The target is a DUF6998 domain-containing protein.

Target sequence: MNALKKSGIVRTYNSPVGDYAEWLVSTKMNFKLEKNSKKGYDAWDPETGLKYQIKSRWMHPGKNSRQLNVIRNYEDCQFDYLIAIIFSRDFEVSEAYLIPHDLITKYFPMNTHQNGIVVTVAGDFLKDPEIKDITKLLL

Starting nanobody, numbered sequentially rather than by an antibody scheme: QWQLVESGGGLVQAGGSLRLSCTASGFTYIIYLYGWYRQTAGNEREWVAFIFLDGSTYYADSVKGRFTISRDNAKNTVYLQMNSLKPEDTAVYYCAAVDEEEQEASWGQGTPVTVSS

The two are predicted to dock like this:
């Protein structure tokens, strides 16, 4: 196993859960997917030009973390919103949130030498009025 | 340790068909999601099709209507029926599985598919 992958420094090339989340968002919200993983966003809305990063977490037995995968190079990212999706054990959308880019640093510290910021979809963060619950848009 | 083994790749003329298989062995848990991906030289792997435990299927636009994913849970096997093949479908095809214990996928070794004009 590549030690860089295990440490989280090099993201695995493909994640089926993440790819499904991106497909779901593009289909339900009529966004276009960005194929270049180095652009710093995953999708964009052709009507508004807004750019989105999409992160998800599959909640299965024995794994109760609501922590999303790291947003690498956060300061350089060109996304306007983060879409965070929590999938139930059966891969149904349990929760989904629309989170402004600039709100993230209010709640989560920048990890300077791990190249990013990690969002946890829980607690007082989710009570912020700038966050929109978009669960029904992805059903 | 469980593993995925793909088979069924080969050389086929444009317009032809192939059926890929991927068998999972050593599993002690339910596989919630099977996927097929493909990769051409110098490019990232791209997803092709997903099938969930309940039988729901999803396809990339480039293969929709031509490819059909299916699963046989008794054999721990996922299939990709590829019809109306085009030279653009030439790639190494990989299967992936996500079980209930891990969020990260396990990957097969790949099976090459060549579609000649």

All structures and binding effects here are model predictions, and experiments might show something different.

The first design makes the substitution Q103→R in the binder's CDR3, where the glutamine lies against target R57 and hydrogen-bonds to it. The predicted effect on affinity is detrimental. No reliable binding pose emerges, but repulsion between two neighboring arginines is a plausible cause. The starting sequence remains the working design.

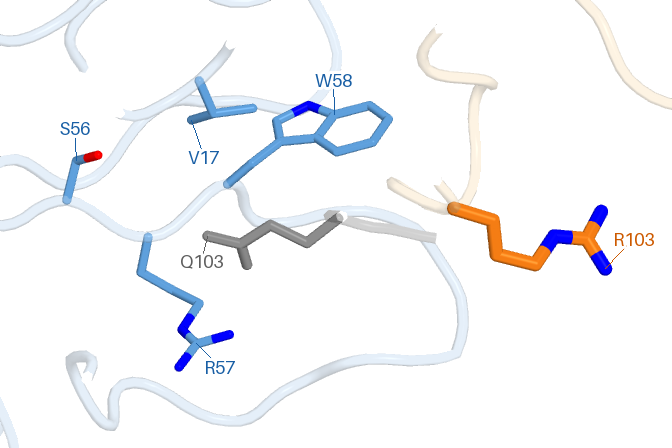
Q103→R overlaid on the earlier pose, with the old side chain gray, the new one orange, and target V17, R57 and W58 blue. Only one of the repeated predictions is pictured each time, with dashes for its possible hydrogen bonds; the text goes by what most predictions agree on, which may be fewer bonds.

V98→W enlarges a CDR3 valine that nestles against target P16 and W58. The binding outlook is likely negative. The model cannot place this binder with confidence, perhaps because an indole ring is too large for the valine's space.

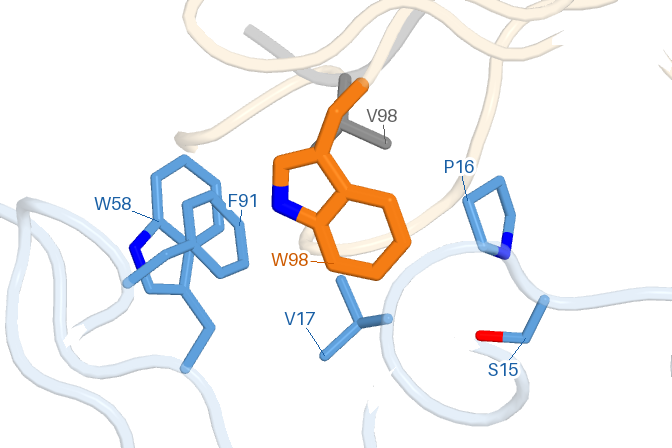
V98→W overlaid on the earlier pose, beside target P16, W58 and F91.

E102→S shortens a CDR3 glutamate that only grazes target W58, H60 and K63. Given this substitution, the model expects improved binding, and S102 enters the working design. The serine merely brushes target W58, so the contacts do not explain the gain.

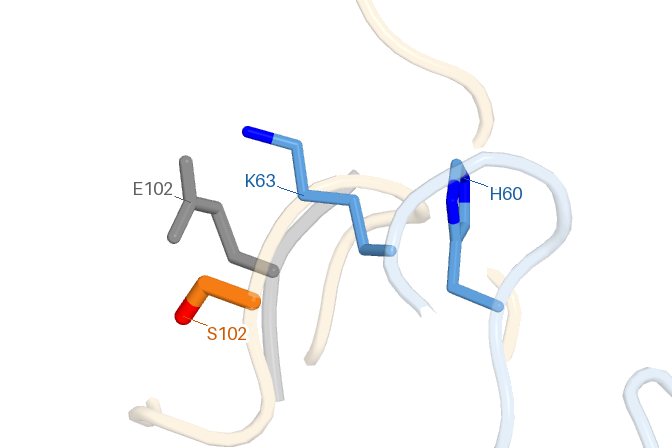
E102→S near target H60 and K63.

In CDR2, Y58→K replaces a tyrosine resting on target Y20 and W23. The computed effect on affinity is beneficial, and K58 is kept. The lysine forms a salt bridge with target E92 and a hydrogen bond to the backbone of target F91. The binder shifts, and its Y37 trades a hydrogen bond with target D19 for one with the backbone of target P16. The new polar contacts may outweigh the lost aromatic packing.

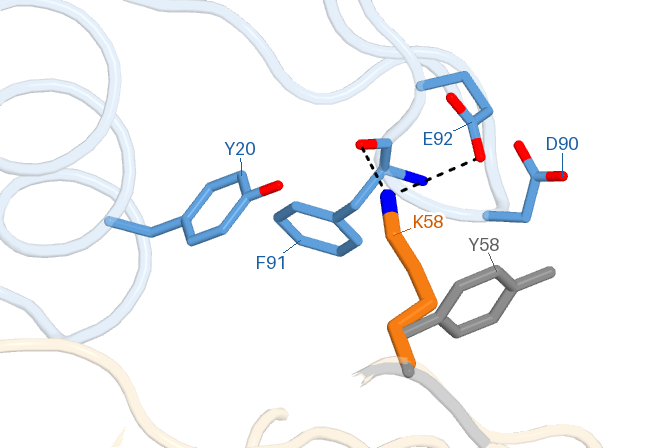
Y58→K with target Y20, F91 and E92, the old binder overlaid on the new pose.

Q103→E puts a charge on the glutamine, which now leans on target W58 and hydrogen-bonds to its backbone. The predicted binding outlook is strongly negative, so the working design stands. The glutamate makes salt bridges with target R57 and K63, but the binder moves, and its Y32 loses both packing and hydrogen bonds with target R89. Attractive charge pairs can apparently cost more elsewhere than they gain locally.

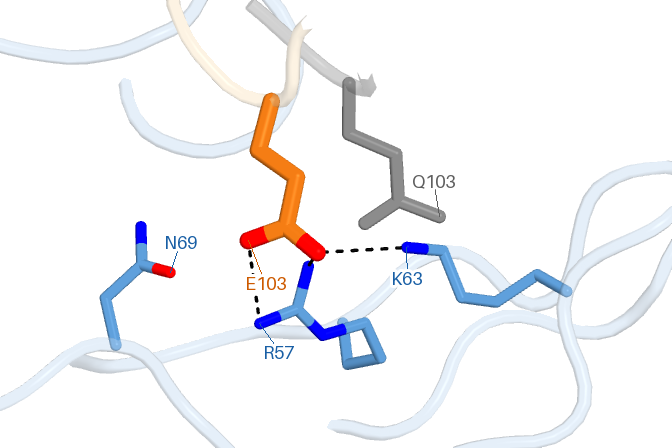
Q103→E with target R57 and K63, the old binder overlaid on the new pose.

L33→M/K58→Y/Q103→E alters all three CDRs. Beforehand, binder L33 touches target F91, K58 bonds to target F91 and E92, and Q103 holds target W58. The model expects improved binding, and this becomes the working design, with S102 retained.

In the shifted pose, M33 spans target P16, V17 and F91, while Y58 returns to target Y20 and W23. E103 packs against target V17, R57 and W58, pairing with the arginine's charge and bonding to the tryptophan's backbone. Flexible methionine plausibly suits the nonpolar patch, but no substitution can take sole credit. The value of E103 seems to depend on its companions.

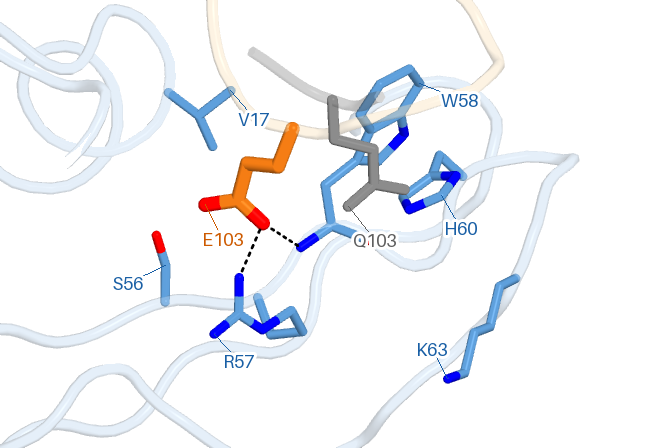
Q103→E among target V17, R57, W58 and K63.

Next comes Y34→F/Y58→K/D99→T. Binder Y34 has no lasting target contact, Y58 lies on target Y20 and W23, and D99 skims target W58. The predicted effect on affinity is severely detrimental. Neither F34 nor T99 steadily engages the target, and K58 keeps only target Y20, without its earlier salt bridge. The pose shifts and binder E100 releases target P61 and G62. Altered loop support may contribute, though the three effects cannot be separated.

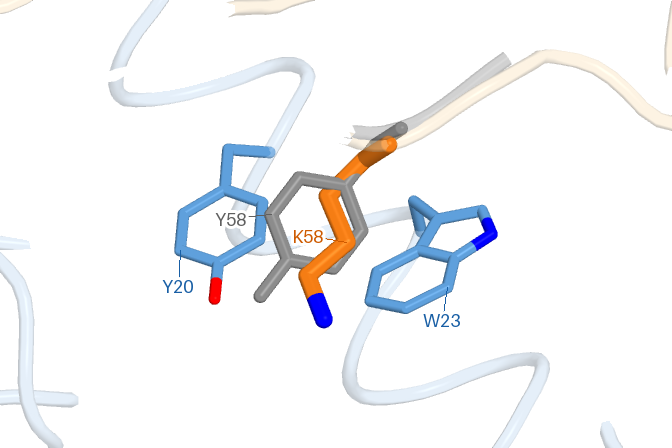
Y58→K beside target Y20 and W23.

E103→W removes the glutamate fitted against target V17, R57 and W58. The modelled binding outlook is very poor. The tryptophan lies on target H60 and K63 instead, and binder Y32 and E100 both lose their packing with target P61. Extra bulk seems a poor replacement for a salt bridge and a backbone hydrogen bond.

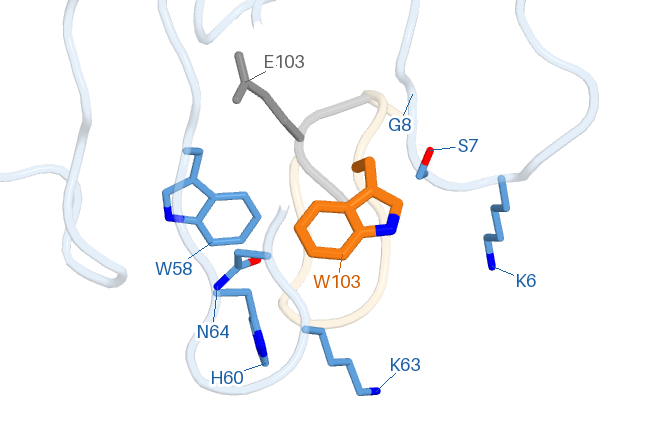
E103→W with target W58, H60 and K63.

Y58→E/S102→A/E103→Y changes the tyrosine on target Y20 and W23, the serine grazing target W58 and H60, and the glutamate paired with target R57. The model expects greatly diminished binding. It finds no dependable pose, so blaming the combined loss of aromatic packing and a charge pair is only an inference.

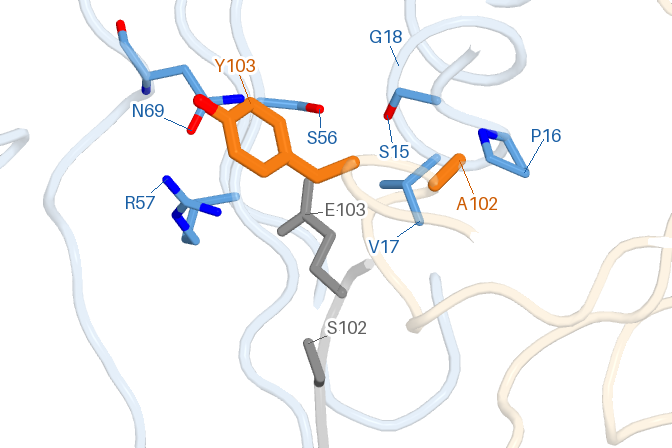
S102→A/E103→Y overlaid on the earlier pose, near target P16, V17 and R57.

In CDR1, Y32→E replaces a ring that sits against target W58, P61 and R89. The computed effect on affinity is highly detrimental. The glutamate touches target W58 and F91 but forms no salt bridge with target R89. The binder shifts, losing hydrogen bonds to target N14 and G62. Despite the nearby arginine, this site appears to prefer tyrosine's shape to a negative charge.

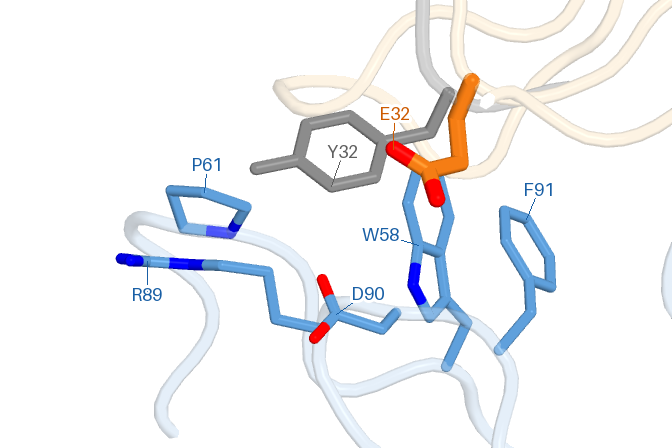
Y32→E among target W58, P61, R89 and F91.

Y32→L/Y34→W/V98→I changes that same tyrosine, along with binder Y34, which lacks steady contact, and V98, which meets target P16, V17 and W58. The predicted binding outlook is sharply negative. L32 retains only target W58, W34 gains no stable contact, and I98 exchanges target V17 for F91. Binder E100 pairs with target R89 but leaves target P61 and G62, suggesting that the combination unsettles CDR3.

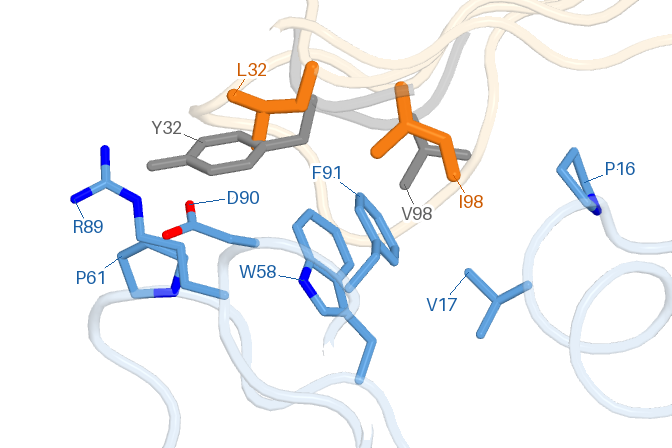
Y32→L/V98→I with target P16, V17, W58 and F91.

F50→Y/Y58→K/E100→D involves CDR2 and CDR3. Binder F50 covers target P16, D19 and Y20, while Y58 covers target Y20 and W23. E100 packs against target P61, its backbone bonding to target H60 and G62. The model expects much weaker binding. Y50 bonds to the backbone of target P16 and K58 pairs with target E92, yet the pose shifts and D100 only brushes target H60. Losing hold of that target loop is one possible cause.

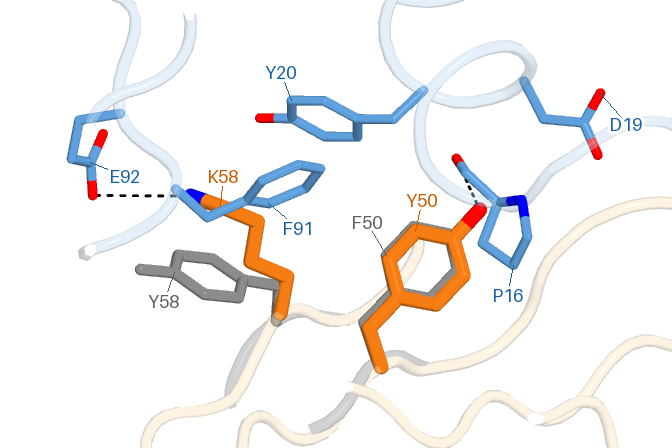
F50→Y/Y58→K with target P16, Y20 and E92, the old binder overlaid on the new pose.

Y32→F removes just the hydroxyl from the ring lying on target W58, P61 and R89. The predicted effect on affinity is strongly detrimental. The ring now meets target W58, D90 and F91, while binder M33 loses target F91 and binder E100 loses its bond to target G62. The hydroxyl may help position the ring, even without a hydrogen bond to the target in the working design.

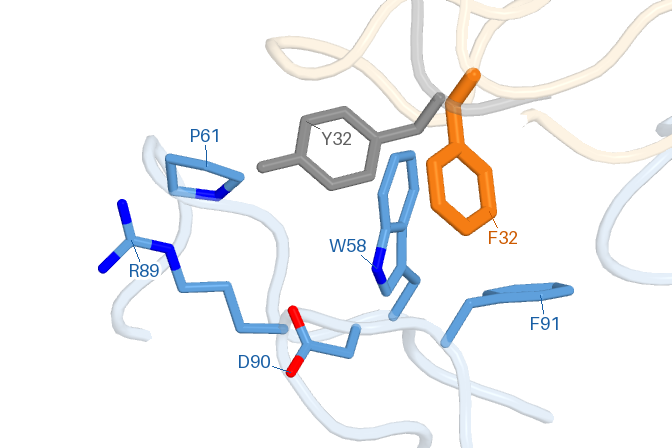
Y32→F among target W58, P61, R89, D90 and F91.

F50→Y, now alone, adds a hydroxyl to the ring over target P16, D19 and Y20. The computed binding outlook is very unfavorable. The tyrosine bonds to the backbone of target P16 and keeps its packing there and on target Y20, but leaves target D19. Burying a polar group may cost more than the new bond repays.

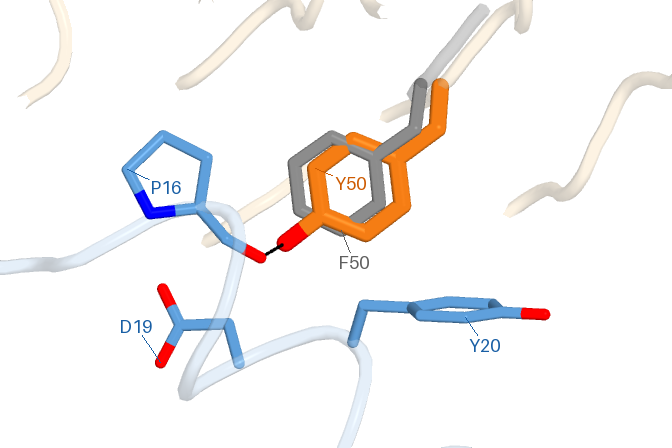
F50→Y beside target P16, D19 and Y20.

Y32→K/V98→W/A105→Y replaces the tyrosine on target W58, P61 and R89 and enlarges two small CDR3 residues that both touch target P16. The model expects far weaker binding. No trustworthy pose results, as with V98→W alone. Crowding around the proline is plausible, though losing Y32 may also matter.

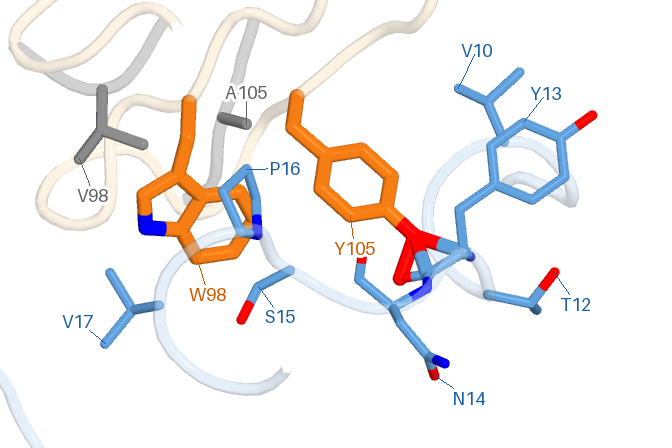
V98→W/A105→Y near target N14, S15, P16 and V17.

The best design overall is the working design carrying L33→M/E102→S/Q103→E. It has a confidently modelled interface and is predicted to bind far better than the start.

Its sequence is: QWQLVESGGGLVQAGGSLRLSCTASGFTYIIYMYGWYRQTAGNEREWVAFIFLDGSTYYADSVKGRFTISRDNAKNTVYLQMNSLKPEDTAVYYCAAVDEESEEASWGQGTPVTVSS

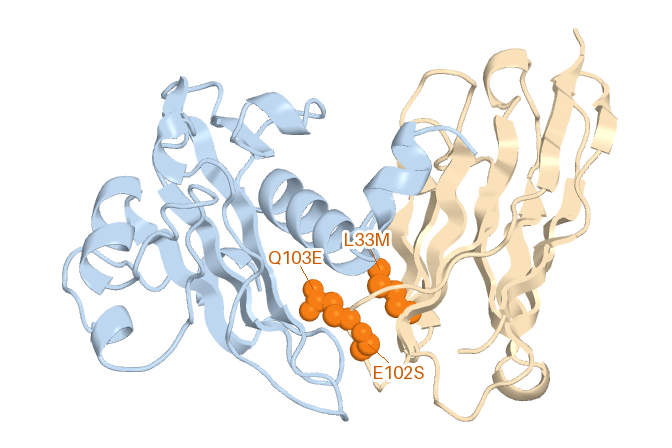
The whole final complex, with the target pale blue, the binder pale orange, and side chains that differ from the start as orange spheres.

The predictions favor a binder that surrounds target P16 and V17 with well-fitted nonpolar side chains: methionine at 33, compact residues at 98 and 105, and phenylalanine at 50. Binder W47, F52 and Y58 supply aromatic cover for target Y20 and W23, although lysine at 58 helps in one setting. Framework Y37, R45 and W107, never varied here, hold the patch around target N14 and D19.

Around target R57 to G62, the predictions favor tyrosine at binder position 32, the backbone bonds of E100, serine at 102, and glutamate at 103 when M33 and Y58 accompany it. They disfavor tryptophan at 98, arginine or tryptophan at 103, a hydroxyl added at 50 or removed at 32, and new salt bridges that come at the expense of the contacts made by Y32 and E100.